Refining an Antibody Fv Against Ribosomal Protein L15

The starting design is an antibody Fv modelled against ribosomal protein L15 (RP-L18e) from Nitrososphaerota. Its loops lie along a helix near the target's N terminus and reach across to a second helix near the C terminus.

Target sequence: MTFNDYQIESIKRVARKTHAKVWTNIVKKLEHDHEINVGNLSRVTKTGDVIAVPGKVLGAGVIEHSITIGAVSFSETAKVKIKNAGGTVMLIEKLVETNPDGKGVKIFVG

Starting design: VH: QVQLQQSGPRLVRPSQTLSLTCAISGDSITRPLDEWSWIRQSPSRGLEWLGRTDYSSKWKNEYAVSVKSRITVNPDTSRNQFTLQLNSVTPEDTALYYCARERISILGESSWYWGQGTLVTVSS VL: QSALTQPASVSGSPGQSITISCTGTSSDIGSVKYVTWYQQHPDKAPKVLLYYNDQRESGVSSRFSGSKSGNTASLTISGLQAEDQADYHCSSYTEDDILVFGGGTKLTVL

Folding the sequences together gives this model.
Amino acid sequence: MTFNDYQIESIKRVARKTHAKVWTNIVKKLEHDHEINVGNLSRVTKTGDVIAVPGKVLGAGVIEHSITIGAVSFSETAKVKIKNAGGTVMLIEKLVETNPDGKGVKIFVG
Amino acid sequence: QVQLQQSGPRLVRPSQTLSLTCAISGDSITRPLDEWSWIRQSPSRGLEWLGRTDYSSKWKNEYAVSVKSRITVNPDTSRNQFTLQLNSVTPEDTALYYCARERISILGESSWYWGQGTLVTVSS
Amino acid sequence: QSALTQPASVSGSPGQSITISCTGTSSDIGSVKYVTWYQQHPDKAPKVLLYYNDQRESGVSSRFSGSKSGNTASLTISGLQAEDQADYHCSSYTEDDILVFGGGTKLTVL
Repeated sequence: MTFNDYQIESIKRVARKTHAKVWTNIVKKLEHDHEINVGNLSRVTKTGDVIAVPGKVLGAGVIEHSITIGAVSFSETAKVKIKNAGGTVMLIEKLVETNPDGKGVKIFVG
Repeated sequence: QVQLQQSGPRLVRPSQTLSLTCAISGDSITRPLDEWSWIRQSPSRGLEWLGRTDYSSKWKNEYAVSVKSRITVNPDTSRNQFTLQLNSVTPEDTALYYCARERISILGESSWYWGQGTLVTVSS
Repeated sequence: QSALTQPASVSGSPGQSITISCTGTSSDIGSVKYVTWYQQHPDKAPKVLLYYNDQRESGVSSRFSGSKSGNTASLTISGLQAEDQADYHCSSYTEDDILVFGGGTKLTVL
């Protein structure tokens, strides 16, 4: 799923309402394309982390701990690997709706 | 499904305080990304947003400039309701008053739900 | 006066298409603001037709469509029917997240 103008503006409104720097930063990073592999995510995350990726998550590498992750898109391989490690995948707009104040959310871009 | 039920007096004297209550059922007043507003409608001014309250990590209020010096919107979590207080009313405050919920949704859910409306007359 | 300008009235015959405009300053509509359109029948609360300029509320006929160009948003009703006779309102948010309404438009079906 790709972002369109009204989705970006909805995230901006959430960021202004909650003063969440995380979502403000996500909006800025969405101006550019980003990719990160699950292996890289594995090296920089811990079990239970809540992760926002303003880009595509790719399937190269291994992840063996659970994370909750919202991203613009996922390769099928990435979804399978994250879920098999006990994690949860979602689109970044869902992560914003469930974490509007951004507390505890970490941003990774690759 | 959310329901908004309004109550309060329909006649208020000039210089008094207009007080209305909006009771919420079906959802919590603290639900993330829901905003709880008071809006009024008169023949001369049409629809006029007065103010809102909403909760994220704390309660926040925003008020229309035209009424900011006279208005208070108070949430009450224990009763799952919110109130409008408008001080020092004049006949120009005569209007049909609505409470309403706006849901900020990125996923395209319905954004607005309105109470039934309360016609308030300000007159001697 | 209203921050958004709408014509006071419009009229059309059954089967025709009509357009209602909603014009503001550049700070009200002409940047990244969203316009919401409402239909209001006598003695009823306004009902949302469109949100985010052109997104149809669930259950709203495809005869209702919206657009925005520059500082003007438009609601178009095609295939006009007698039941479309109502008041129509627009709203938008300012940069300070203050909600403003247009003055309203009475649609008469001839």

All structures and outcomes here come from computation, not from experiment. Binder residues are marked HC for the heavy chain or LC for the light chain, and unmarked residues belong to the target. Numbering runs sequentially along each chain and follows no antibody scheme.

The target's first helix presents a row of positive charges, met by acidic binder residues. HC Glu35, HC Asp54 and HC Glu102 share Arg13 and Lys17, while LC Asp97 pairs with Arg16. In CDR-H3, HC Ile106 lies against both helices. LC Tyr34 and LC Tyr52 rest on Tyr6. This design is the first baseline, and a variant takes its place only by outperforming it.

Round 1 combines HC L33W and HC D54E. Predicted binding is greatly reduced. In the baseline, HC Leu33 of CDR-H1 rests against Val14, Glu97 and Pro100, and HC Asp54 of CDR-H2 forms a salt bridge with Lys17. The variant cannot be placed reliably on the target. Both replacements enlarge a side chain, so crowding is plausible at either site.

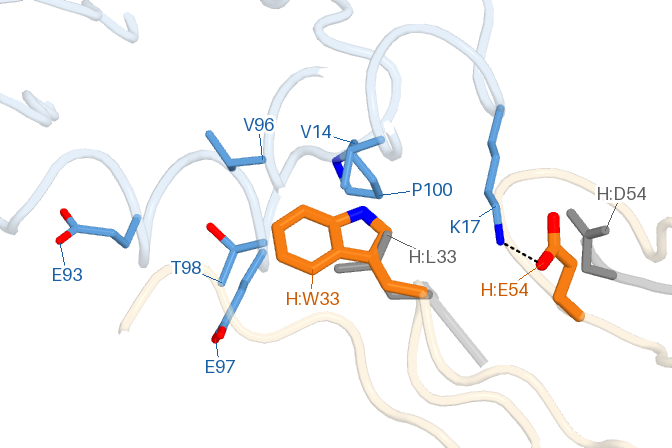
HC L33W and HC D54E near Val14, Lys17, Glu97 and Pro100, with old side chains gray, new ones orange and target residues blue. Throughout, dashed lines are the polar contacts of just the one model drawn; the text follows the consensus of the predictions, so the two can differ.

Round 2 tries HC I104H with HC I106Q, and the pair comes out far behind in the prediction. HC Ile104 had leaned on Arg13, while HC Ile106 had reached nonpolar Ile11 and Val96. No dependable binding geometry emerges. Polar groups are costly to bury without hydrogen-bond partners, which may explain the loss.

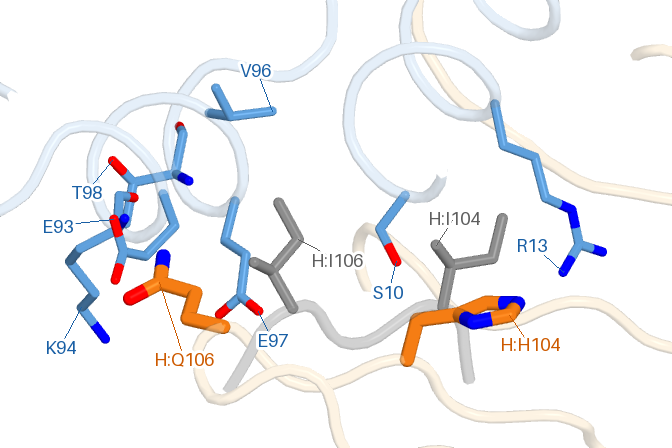
HC I104H and HC I106Q laid onto the earlier pose, beside Ser10, Arg13, Val96 and Glu97.

Round 3 pairs HC I106Q with LC Y52F. The predicted effect is strongly negative, and the variant's placement is again uncertain. Phenylalanine lacks the hydroxyl through which LC Tyr52, in CDR-L2, bonded to Ser10. Suspicion falls on the glutamine shared with the previous round, although neither round tests it alone.

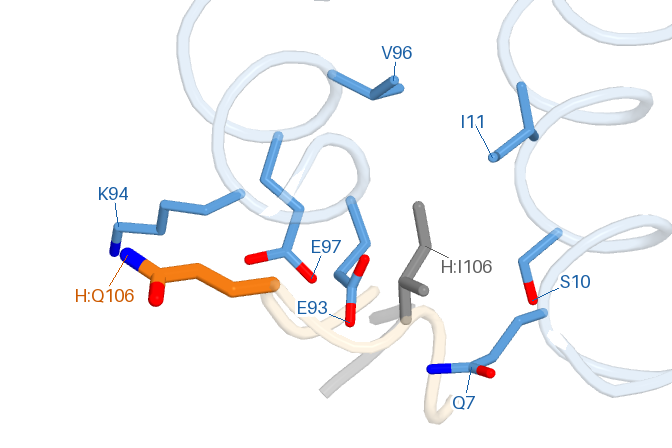
HC I106Q superimposed on the earlier pose, among Gln7, Ser10, Ile11 and Val96.

Round 4 introduces LC E95R and LC D97Y in CDR-L3. Predicted binding is improved. LC Tyr97 gives up the aspartate's salt bridge to Arg16 and instead lies against both Arg13 and Arg16. An aromatic ring suits arginine's flat guanidinium group, a possible source of the gain. LC Arg95 only grazes Arg16, where the glutamate had no steady contact, but it may also contribute. Both replacements enter the baseline.

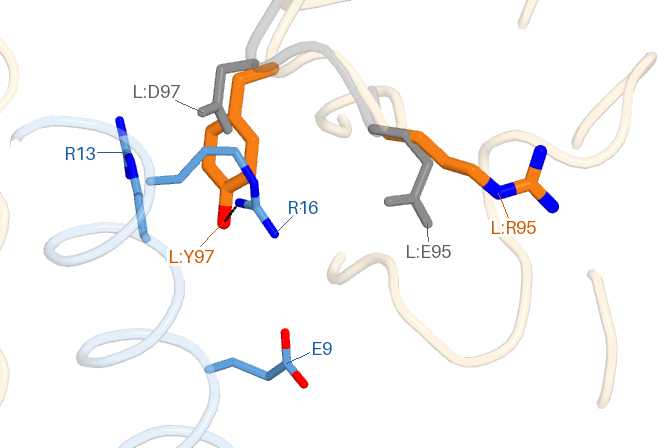
LC E95R and LC D97Y with Glu9, Arg13 and Arg16.

Round 5 makes a single replacement, HC V106 in place of isoleucine (I106V), which outperforms the baseline in silico. Valine, one carbon smaller, stops touching Gln7 but keeps Ser10, Ile11, Glu93, Val96 and Glu97. Next door, HC Ser105 gains a backbone hydrogen bond to Ser10, suggesting that the smaller side chain lets the loop settle better. The valine is carried forward.

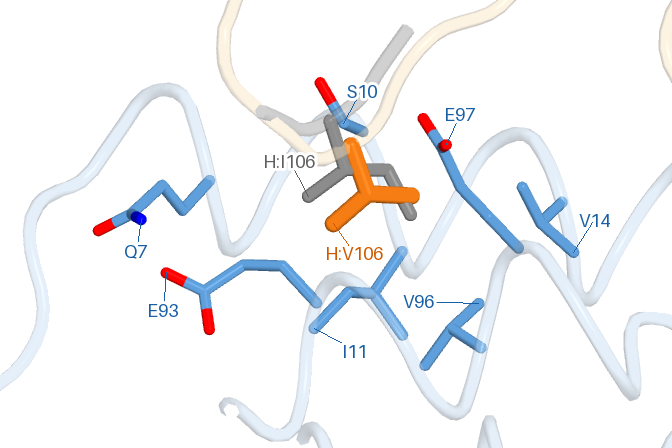
HC I106V among Ser10, Ile11, Glu93, Val96 and Glu97.

Round 6, HC L33E with LC Y97S, is predicted to diminish binding sharply. HC Leu33 had touched Val14, Lys17, Glu97 and Pro100, and LC Tyr97 had covered Arg13 and Arg16. Without a trustworthy model of the new complex, the reasons are conjecture: glutamate may repel Glu97, and serine offers the arginines little surface.

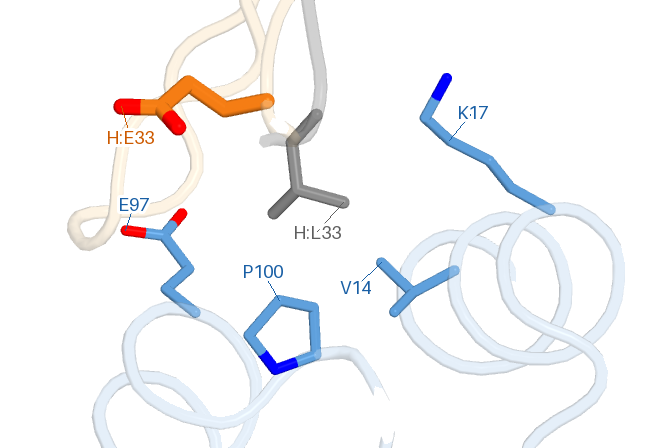
HC L33E laid onto the earlier pose, near Val14, Lys17, Glu97 and Pro100.

Round 7 brings HC S105P and LC Y34F, and the variant comes out ahead in the prediction. HC Pro105 loses the serine's hydrogen bond to Glu97, keeps the backbone bond to Ser10 and nestles against Tyr6 and Ser10. In CDR-L1, LC Phe34 retains Tyr6 and Glu9 and adds Asp5. HC Ile104 now reaches Ser10 and Val14, and HC Val106 makes a backbone hydrogen bond to Gln7, though HC Leu33 leaves Lys17 and Pro100. Proline may brace CDR-H3 against the first helix, but the two effects cannot be separated. Both replacements join the baseline.

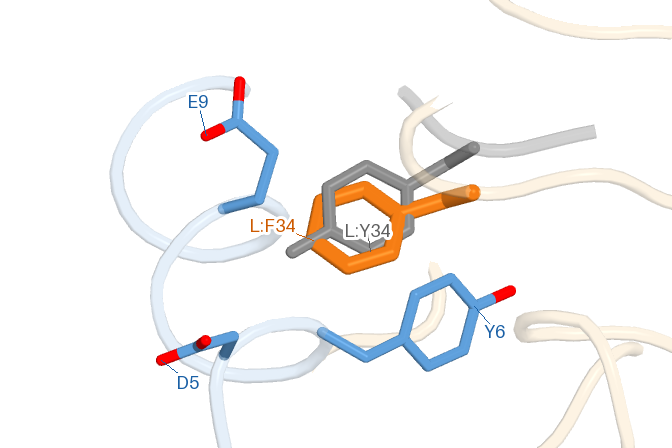
LC Y34F beside Asp5, Tyr6 and Glu9.

Round 8 tests HC E35L with HC P105R. The predicted effect is negative. HC Leu35 touches Lys17 but cannot reproduce the glutamate's salt bridges to Arg13 and Lys17. HC Arg105 preserves the backbone bond to Ser10 without the proline's packing, and HC Ile104 slips off Ser10 and Val14. Lost charge pairing, a looser loop or both could be responsible.

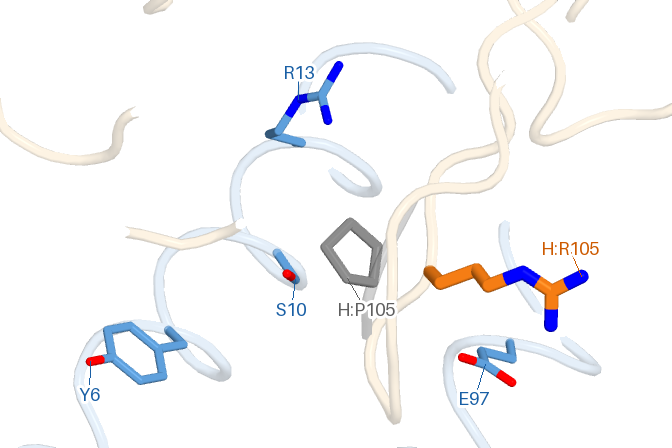
HC P105R with Tyr6, Ser10, Arg13 and Glu97.

In round 9, HC L33Y and HC L107Y together underperform by a wide margin in silico. HC Leu33 had contacted Val14 and Glu97, and HC Leu107 had contacted Glu93 and Glu97. The variant finds no convincing position. Rigid rings may fit poorly where the leucines sat, although neither replacement is isolated.

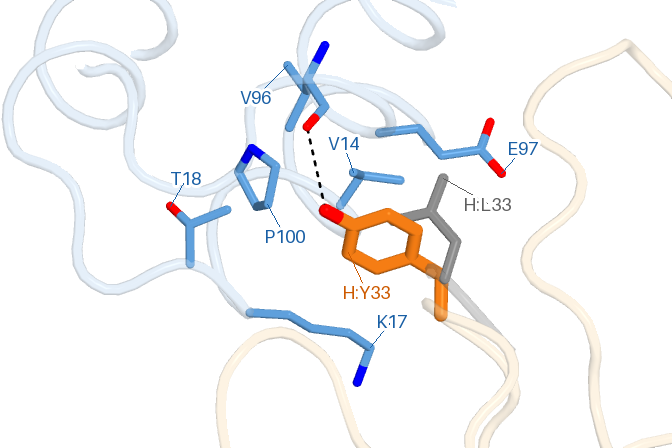
HC L33Y near Val14, Lys17, Glu97 and Pro100.

Round 10 applies HC V106I alone, and predicted binding is reduced. In this baseline the valine touches Ser10 and Ile11 and bonds to Gln7. Isoleucine adds Glu93, Val96 and Glu97 but loses that bond. The links from HC Glu35 to Lys17 and from LC Tyr51 to Tyr6 also disappear, as does the hydrogen bond from LC Tyr93 to Arg13. The extra carbon seems to buy local contact at the expense of the overall fit.

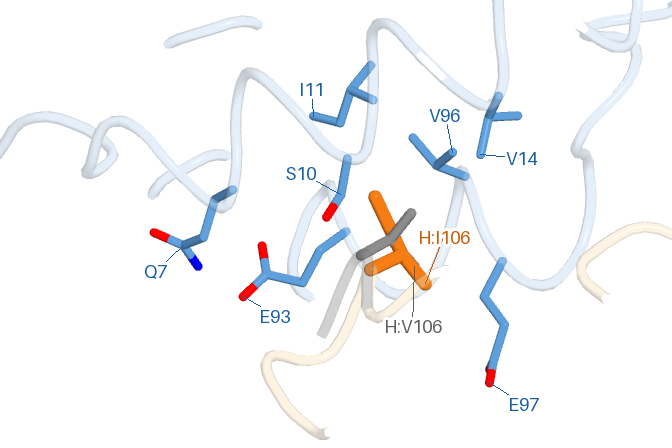
HC V106I among Gln7, Ser10, Ile11, Glu93 and Val96.

Round 11 combines HC S56T with HC V106I and comes out behind in the prediction. HC Thr56 presses against Lys17 and Thr18, whereas serine only skimmed Thr18. Isoleucine again reaches the second helix while the Gln7 bond and the bridge from HC Glu35 to Lys17 vanish. Any benefit from threonine appears too small to compensate.

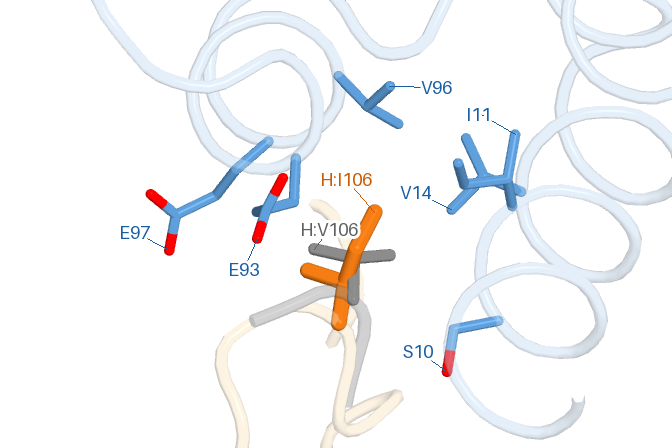
HC V106I with Ser10, Ile11, Val14, Val96 and Glu97.

Round 12, LC Y51F with LC Y97T, is predicted to diminish binding. LC Tyr51, a framework residue, had touched Tyr6. LC Tyr97 had spanned Glu9, Arg13 and Arg16, with a hydrogen bond to Glu9. Neither new residue holds a steady contact. Threonine is probably too short, but the loss at LC Phe51 may matter too.

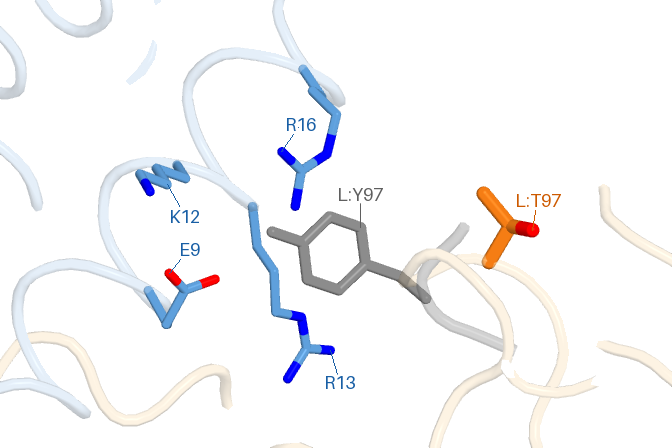
LC Y97T near Glu9, Lys12, Arg13 and Arg16.

Round 13 introduces HC K60E and HC I104Y, with a strongly negative predicted effect. HC Glu60, in CDR-H2, gains a hydrogen bond to His19, which lysine merely brushed. HC Tyr104 keeps Arg13 but trades Ser10 and Val14 for Glu9. The salt bridges from HC Glu102 to Arg13 and from LC Lys33 to Glu9 break, perhaps because the large ring disturbs those partners.

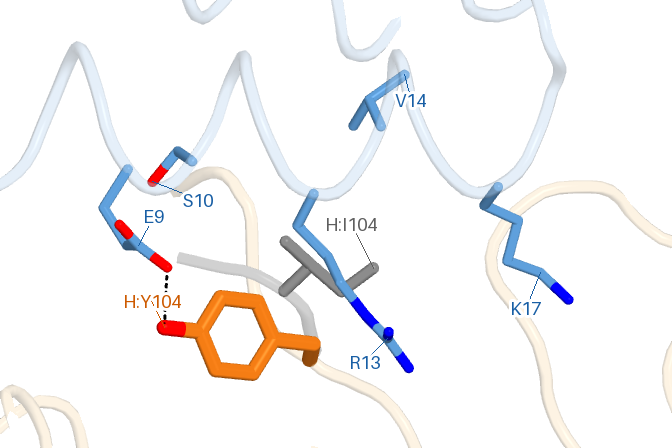
HC I104Y beside Glu9, Ser10, Arg13 and Val14.

Round 14 pairs HC I104L with LC Y52Q. Predicted binding is much reduced. HC Leu104 retains only Arg13, losing Ser10 and Val14, while LC Gln52 retains Tyr6 but loses Asn4. Leucine and isoleucine are the same size, so branching may matter here, though the missing aromatic ring could equally be the cause.

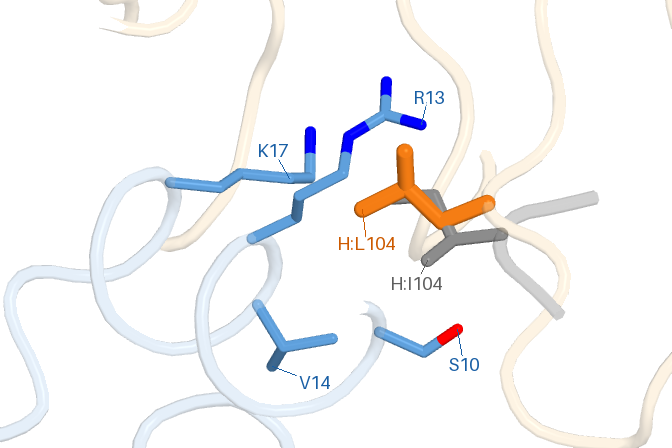
HC I104L with Ser10, Arg13, Val14 and Lys17.

In round 15, HC D54S and LC D96N underperform in silico. The aspartates had formed salt bridges with Lys17 and Arg16 respectively, and their neutral successors scarcely reach those partners. This suggests that polarity is a poor substitute for negative charge along this basic stretch.

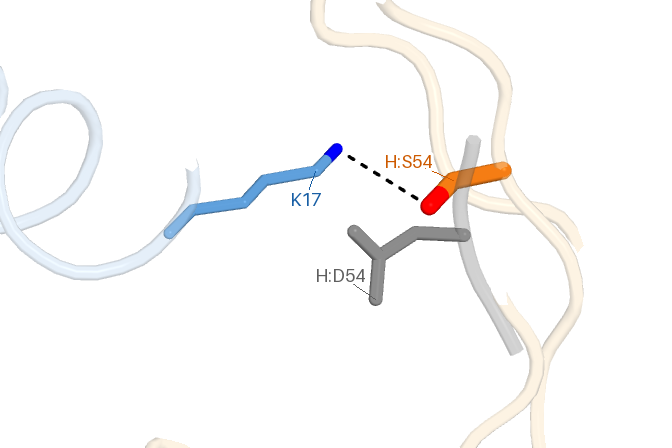
HC D54S next to Lys17.

Round 16 combines LC D96G and LC Y97F, which come out far behind in the prediction. Glycine loses both the salt bridge and the backbone hydrogen bond to Arg16. Phenylalanine still covers Arg13 and Arg16 but, lacking a hydroxyl, no longer bonds to Glu9. CDR-L3 thus sheds polar anchors and may also become more flexible.

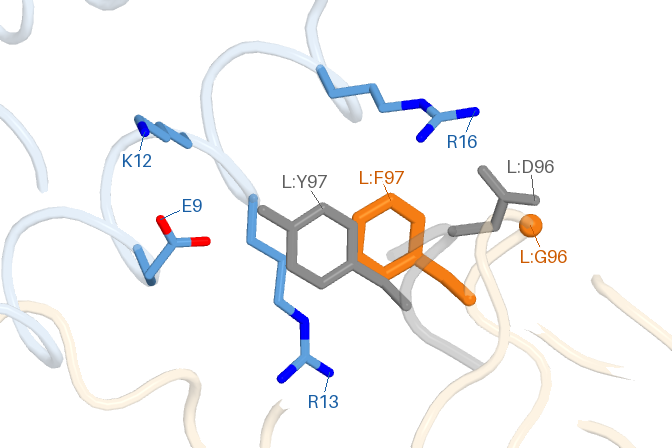
LC D96G and LC Y97F near Glu9, Lys12, Arg13 and Arg16.

The best design overall is the baseline from round 7, carrying HC S105P, HC I106V, LC Y34F, LC E95R and LC D97Y. It comes out far ahead of the start in the prediction, although confidence in its modelled interface is moderate.

Final design: VH: QVQLQQSGPRLVRPSQTLSLTCAISGDSITRPLDEWSWIRQSPSRGLEWLGRTDYSSKWKNEYAVSVKSRITVNPDTSRNQFTLQLNSVTPEDTALYYCARERIPVLGESSWYWGQGTLVTVSS VL: QSALTQPASVSGSPGQSITISCTGTSSDIGSVKFVTWYQQHPDKAPKVLLYYNDQRESGVSSRFSGSKSGNTASLTISGLQAEDQADYHCSSYTRDYILVFGGGTKLTVL

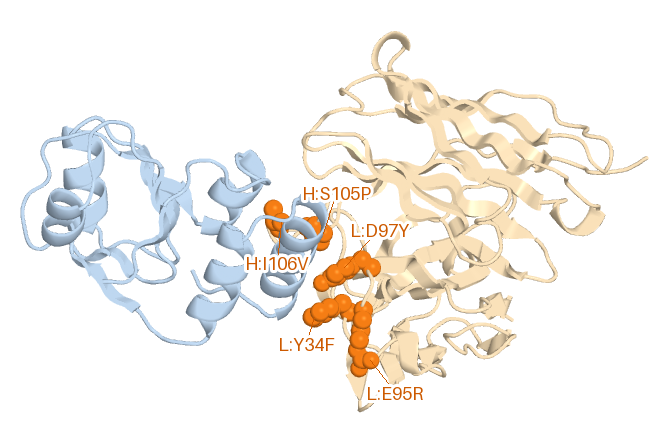
The final complex, with the target pale blue, the binder pale orange and side chains that differ from the start shown as orange spheres.

Against this target, the predictions favor a binder that follows the first helix closely. Its basic residues call for acids: HC Glu35, HC Asp54 and HC Glu102 around Arg13 and Lys17, and LC Asp96 at Arg16. Aromatic rings suit Tyr6, as with LC Phe34, LC Tyr51 and LC Tyr52, while LC Tyr97 offers both a ring to the arginines and a hydroxyl to Glu9. CDR-H3 fares best with compact nonpolar side chains, namely HC Ile104, HC Pro105 and HC Val106, and HC Leu33 and HC Leu107 maintain contact with the second helix.

The predictions disfavor bulky or polar replacements at these nonpolar sites, removal of the paired acids, and small residues in place of LC Tyr97. Only the preference for valine over isoleucine at HC position 106 is tested in isolation, and it points to a side chain that lets the whole interface fit, even if a larger one touches more of the target.